# Reshaping a nanobody against human beta-nerve growth factor

The target is human beta-nerve growth factor, a secreted protein that supports the survival of sensory and sympathetic neurons.

Target sequence: SSSHPIFHRGEFSVCDSVSVWVGDKTTATDIKGKEVMVLGEVNINNSVFKQYFFETKCRDPNPVDSGCRGIDSKHWNSYCTTTHTFVKALTMDGKQAAWRFIRIDTACVCVLSRKAVRRA

The site is a stretch of beta strands and adjoining loops, with exposed hydrophobic side chains bordered by polar ones. The binder is a 121-residue nanobody, numbered sequentially along the chain rather than by an antibody scheme.

Starting binder: QWQLVESGGGLVQAGGSLRLSCTASGFSIRASFVAWYRQTAGNEREWVAFITSSGRAKYAKSVKGRFTISRDNAKNTVYLQMNSLKPEDTAVYYCATVFLGPNPYEIETYWGQGTPVTVSS

Predicted complex (target, then binder):
Amino acid sequence: SSSHPIFHRGEFSVCDSVSVWVGDKTTATDIKGKEVMVLGEVNINNSVFKQYFFETKCRDPNPVDSGCRGIDSKHWNSYCTTTHTFVKALTMDGKQAAWRFIRIDTACVCVLSRKAVRRA
Amino acid sequence: QWQLVESGGGLVQAGGSLRLSCTASGFSIRASFVAWYRQTAGNEREWVAFITSSGRAKYAKSVKGRFTISRDNAKNTVYLQMNSLKPEDTAVYYCATVFLGPNPYEIETYWGQGTPVTVSS
Repeated sequence: SSSHPIFHRGEFSVCDSVSVWVGDKTTATDIKGKEVMVLGEVNINNSVFKQYFFETKCRDPNPVDSGCRGIDSKHWNSYCTTTHTFVKALTMDGKQAAWRFIRIDTACVCVLSRKAVRRA
Repeated sequence: QWQLVESGGGLVQAGGSLRLSCTASGFSIRASFVAWYRQTAGNEREWVAFITSSGRAKYAKSVKGRFTISRDNAKNTVYLQMNSLKPEDTAVYYCATVFLGPNPYEIETYWGQGTPVTVSS
């Protein structure tokens, strides 16, 4: 079997992340790469609407000395990096308010590159 | 009629001060986000400062420490106090606010007509 049917005693993250609700965002980069103002508080039907964003980023780009946890450092360079996604938010630029897609931090992923092979 | 009217602009020497006013009529500014922008000829409007309905203020780097935005709900007015003025602050200054209608895609941006500010060296 075994190729052992019990694979691990537990699960370990390759990268460590942290998540937070952001309720005080004031500026952001939109999908076109332009900086826009994020309208954190707006009036809708005489009620104040607040915008919150759930963001996830890397805790540490190198959870171990060689980079990502669990990577063969003999053959690979590795590091953890924060990736982004786009979400709709109420924003304003110098012309008008609009719902625009803005970039937010969404995950922490391991990036690998192969180490150079030297000739003997 | 729903309007924003800026006032208080004029000619001032470098190092001087001006206080701009943005007064709303036809609606209450109390629950509104209000921003100041400025524009020079041939350029897009540049953000200067904003104030939230709760009174939190933020400033562009070029004006932080010199400009102060504030709100007087009783007068339905937002102010921009501009101190230590420089020739590069010369622009037409606009205030703006945003409403959302019952449909969340019904977004209206209200701009004032602008008040010109000239800072001579």

In the starting model, the binder's CDR1 and CDR2 loops cover target T26, M37, L39 and E41, while CDR3 reaches target V42, I44, L90 and Q96 to W99. The framework contributes too, with binder Y37, R45 and W111 meeting target M92 to K95.

Every structure and binding outcome here comes from computation, not experiment. Each step modifies the template, meaning the best design so far.

## Step 1: K to N at position 58

This substitution is predicted to be neutral for affinity. Binder K58, in CDR2, rests against target T26, whereas the shorter asparagine only grazes it. The lysine contact seems to be worth little, and the starting design remains the template.

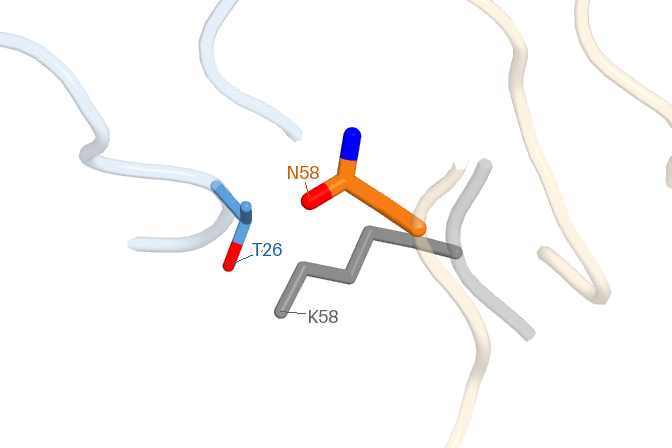
K to N at binder position 58 beside target T26, with the old side chain gray, the new one orange and the target residue blue. In every panel, a dashed line is a polar contact in that particular model; the text follows the consensus of the predictions, so the two can differ.

## Step 2: T to F at position 52 and P to I at position 104

Against the template, predicted binding comes out better. In CDR2, binder T52 hardly reaches target E41, but F52 lies against both G40 and E41. In CDR3, I104 keeps the backbone hydrogen bond that proline makes to target W99 and adds packing against that residue.

Glycine leaves an open surface for a ring, and tryptophan is a good partner for an aliphatic side chain, so either substitution could be responsible. Both carry forward.

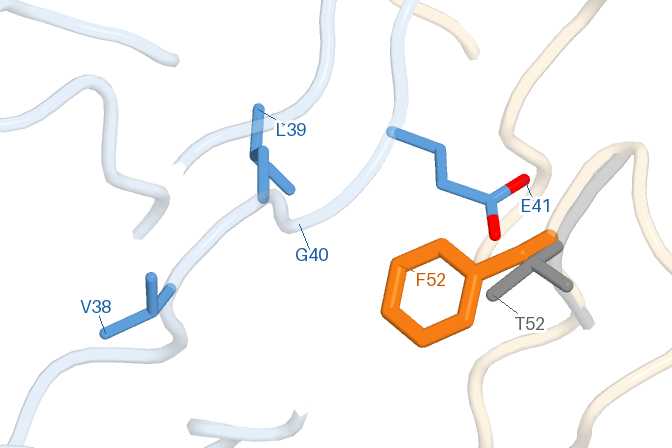
T to F at binder position 52, with target V38, L39, G40 and E41.

## Step 3: P to G at position 102

With glycine here, the binder's modelled hold tightens slightly. Neither residue makes a steady target contact from this CDR3 position. Elsewhere, however, binder S32 gains a hydrogen bond to target N43, and binder F99 settles against target N43 and N45. Removing proline's backbone constraint may let the loop fit this polar edge more closely. G102 joins the template.

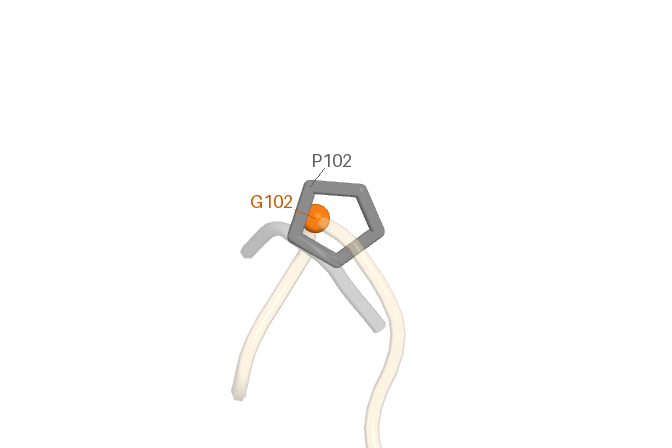
P to G at binder position 102, with no target residue near enough to be drawn.

## Step 4: S to N at position 32

This variant is predicted to engage the target about as strongly as the template does. Serine and asparagine at this CDR1 position both hydrogen-bond to target N43, and the larger asparagine also leans against it.

Elsewhere the changes may cancel. Binder F50 and L100 pick up target L39 and W99 respectively, while binder A31, Y37 and W47 lose target N46, M37 and T27. The template keeps S32.

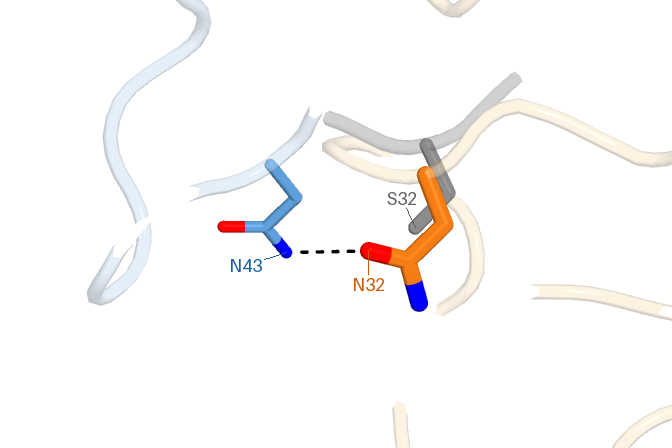
S to N at binder position 32, with target N43.

## Step 5: A to Y at position 96

The variant is expected to bind far less avidly than the template. Binder A96, at the base of CDR3, only brushes target M92. Tyrosine presses against M92 and hydrogen-bonds to the backbone of target A97, which looks attractive locally.

But framework Y37 loses its contacts with target M37 and D93, including the hydrogen bond to the D93 backbone, and bonds to the G94 backbone instead. The bulky ring probably disturbs how the framework seats on this target loop. New contacts from binder A31 to target N43 and binder E44 to target K95 do not compensate, and A96 stays.

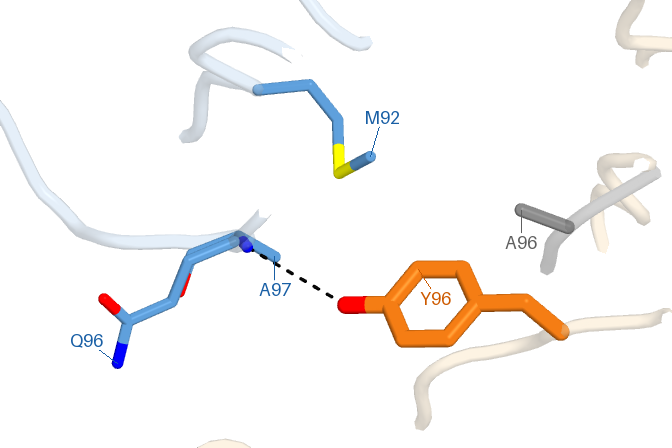
A to Y at binder position 96, with target M92, Q96 and A97.

## Step 6: A to L at position 31

The computed binding call is a slight gain. Binder A31, in CDR1, touches target N46, and leucine keeps that contact while extending to target V48. This small hydrophobic pairing plausibly outweighs the loss of the hydrogen bond between binder S32 and target N43. L31 carries forward.

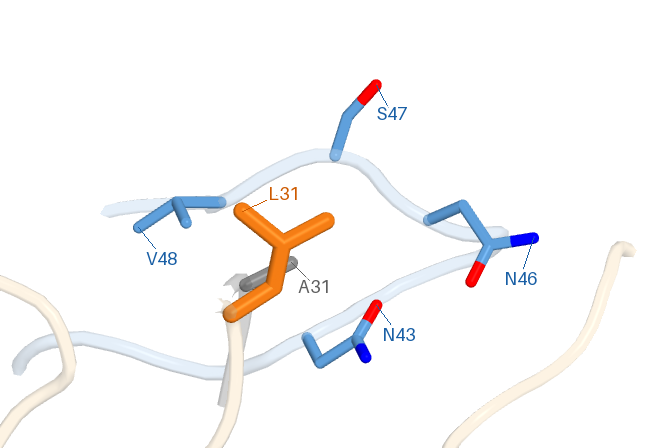
A to L at binder position 31, with target N43, N46, S47 and V48.

## Step 7: I to F at position 107

This substitution reduces predicted affinity. Both side chains sit in CDR3 against the same hydrophobic patch of target L90, A97, A98 and W99.

The surroundings shift, though. Binder L100 gains target V42 and binder I104 gains target I44 and F49, while binder L31, W47 and F52 lose target V48, T27 and G40 respectively. Accommodating the larger ring may favor CDR3 at the expense of the rest of the interface. The template retains I107.

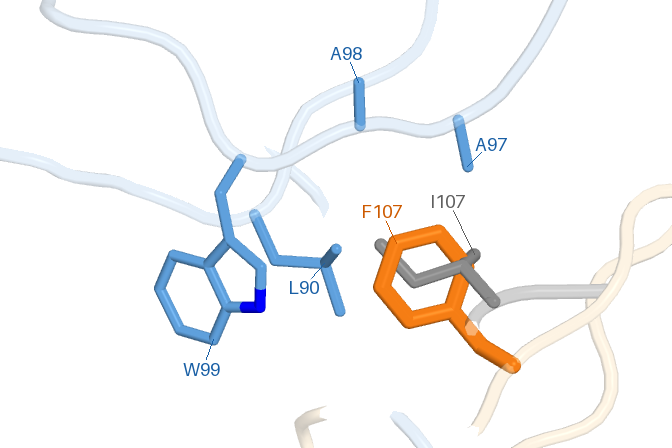
I to F at binder position 107, with target L90, A97, A98 and W99.

## Step 8: S to K at position 53 and A to I at position 96

Set against the template, this pair is far worse in predicted binding. Beforehand, binder S53 in CDR2 just skims target E41 and V48, and binder A96 does the same with target M92. The variant cannot be placed reliably on the target, so there are no new contacts to interpret.

Crowding at position 96 would fit the tyrosine result, but the long, charged lysine could also be at fault. Neither substitution is kept.

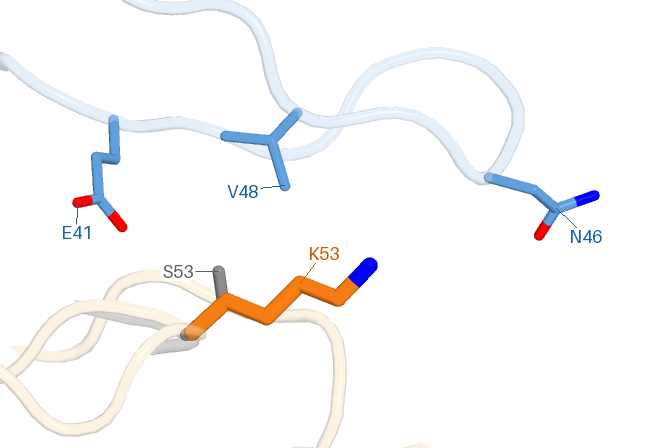
S to K at binder position 53, with target E41, N46 and V48.

## Step 9: K to N at position 58 and Y to F at position 105

With these two substitutions, the predicted hold tightens a little. Binder N58 now retains lysine's contact with target T26 and adds a hydrogen bond to it, as suits an amide beside a threonine. In CDR3, F105 lies against target W99 just as tyrosine does, so the hydroxyl appears dispensable.

N58 alone is neutral in step 1, but the template and the contact differ here, so the credit cannot simply go to F105. Both enter the template.

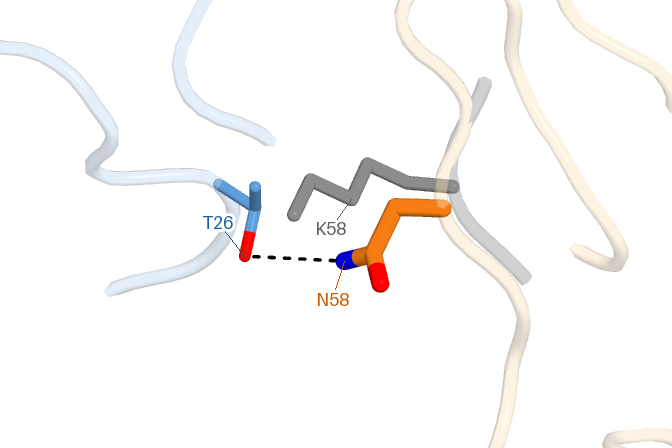
K to N at binder position 58, with target T26.

## Step 10: A to I at position 57 and I to V at position 107

In the model, this variant engages the target about as strongly as the template. Binder position 57, in CDR2, has no persistent target contact with either side chain. At position 107, valine keeps target L90 and A97 but no longer reaches A98.

Among other shifts, framework E44 switches its salt bridge from target K34 to K95, binder S32 regains its bond to target N43, and binder L100 loses a backbone bond to target N45. A smaller aliphatic residue at 107 seems tolerable, at least in this pairing. The template is unchanged.

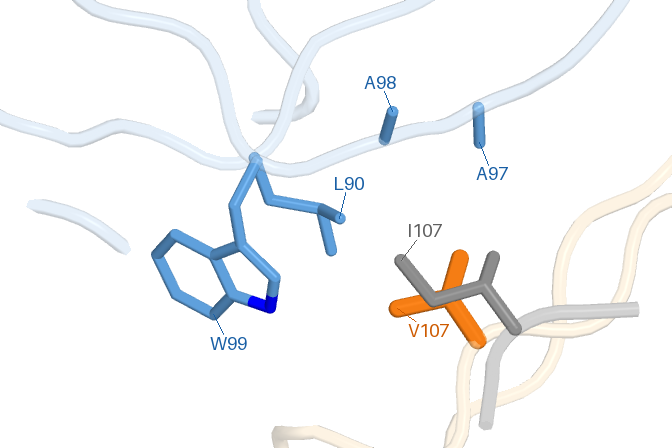
I to V at binder position 107, with target L90, A97, A98 and W99.

## Step 11: S to N at position 32 and F to L at position 33

This CDR1 variant is expected to bind slightly more avidly than the template. Binder S32 has only a glancing contact with target N43 here, whereas N32 both hydrogen-bonds to it and rests against it. Binder L33 keeps target L39 but gives up phenylalanine's contacts with M37 and M92, and binder Y37 also loses target M37.

Asparagine may matter more than in step 4 because it now supplies a missing bond, although its effect cannot be separated from leucine's. Both carry forward.

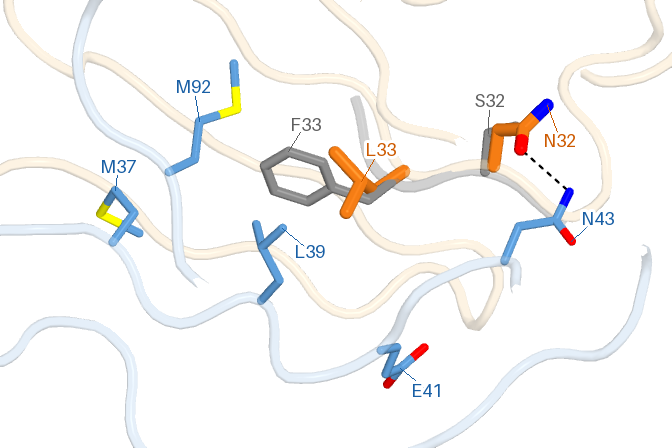
S to N at binder position 32 and F to L at position 33, with target M37, L39, E41, N43 and M92.

## Step 12: F to K at position 99

The predicted binding call is essentially no change. Binder F99, in CDR3, lies along target N43 and N45, while lysine finds no lasting partner. Binder N32 and V98 lose packing against target N43 and L39, and binder S54 loses its backbone bond to target E41.

A new salt bridge from binder E44 to target K95 may offset these losses, or the ring may simply contribute little against two polar residues. F99 stays.

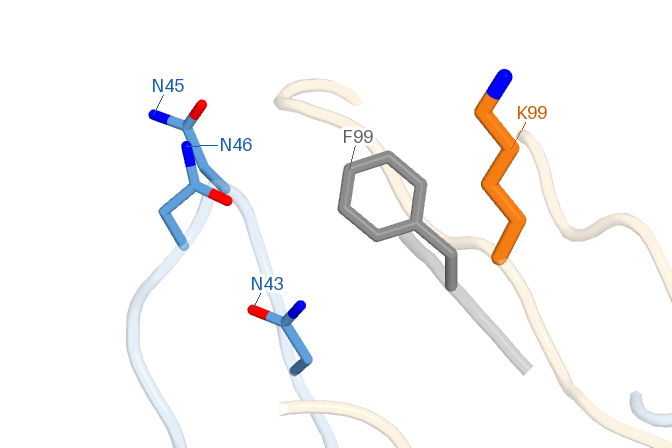
F to K at binder position 99, with target N43, N45 and N46.

## Step 13: L to F at position 33 and F to K at position 99

Together, these substitutions are neutral for computed affinity. Restoring binder F33 adds target M92 to the L39 contact, while K99 again lets go of target N43 and N45. The salt bridge from binder E44 to target K95 reappears, binder V98 loses target L39, and binder L100 loses its backbone bond to target N43.

Read alongside step 12, this suggests little preference between leucine and phenylalanine at 33, at least with K99 present. The template keeps L33 and F99.

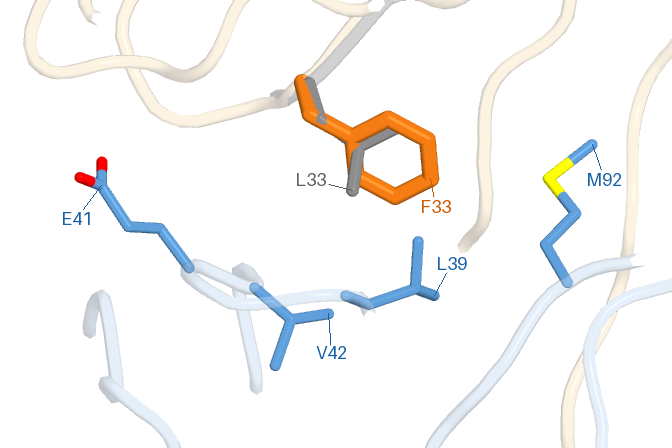
L to F at binder position 33, with target L39, E41, V42 and M92.

## Step 14: F to V at position 50

Compared with the template, predicted binding is better. Binder F50, in CDR2, spans target M37, L39 and M92, whereas valine touches only M37. Meanwhile, framework Y37 gains a hydrogen bond to the backbone of target M92. The smaller side chain may give that target segment room to settle against the framework, which could be worth more than the lost packing. V50 is kept.

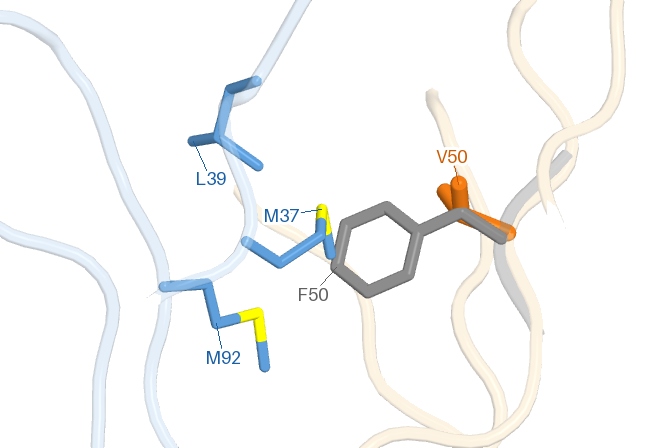
F to V at binder position 50, with target M37, L39 and M92.

## The resulting design

The best design is the step 14 variant, which is predicted to bind far better than the start and has a confidently modelled interface. Its new residues are L31, N32, L33, V50, F52, N58, G102, I104 and F105.

Final binder: QWQLVESGGGLVQAGGSLRLSCTASGFSIRLNLVAWYRQTAGNEREWVAVIFSSGRANYAKSVKGRFTISRDNAKNTVYLQMNSLKPEDTAVYYCATVFLGGNIFEIETYWGQGTPVTVSS

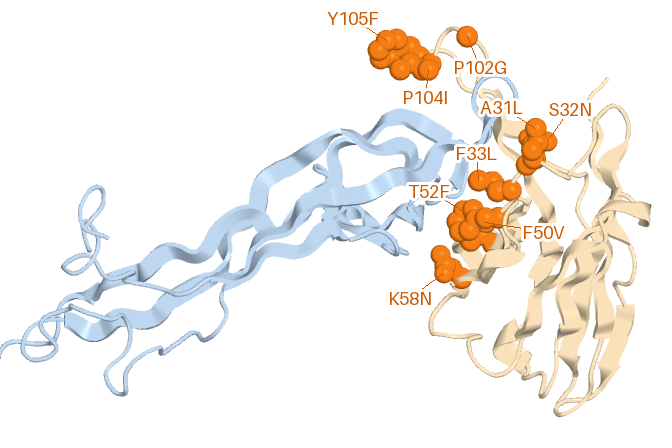
The whole final complex, with the target pale blue, the binder pale orange and the side chains that differ from the start as orange spheres.

## What this target wants from a binder

The predictions favor a framework seated closely on target M92 to K95, where binder Y37, R45 and W111 hydrogen-bond to the backbone. Nearby, binder T109 bonds to the backbone of target A97, and binder W47 covers target T26, T27 and M37. These binder positions are never varied, so their importance is inferred from contacts alone.

In CDR3, the favored design is hydrophobic. Binder V98, L100, I104, F105 and I107 cover target L39, I44, L90 and A97 to W99, with a flexible glycine at binder position 102. Along the other edge, it places leucine at 31 against target V48, a hydrophobic residue at 33 against target L39, and an aromatic ring at 52 over target G40. Polar partners complete the fit: binder N32 for target N43, binder S54 and R56 for target E41, and binder E44 for target K34. Several of the substitutions arrive in pairs, so their individual worth is uncertain.

Above all, the predictions discourage excess bulk in the middle of the interface. They favor alanine at binder position 96, valine over phenylalanine at 50, and a branched aliphatic residue over phenylalanine at 107. Extra contacts from a large side chain seem a poor bargain when the neighbouring residues lose their fit.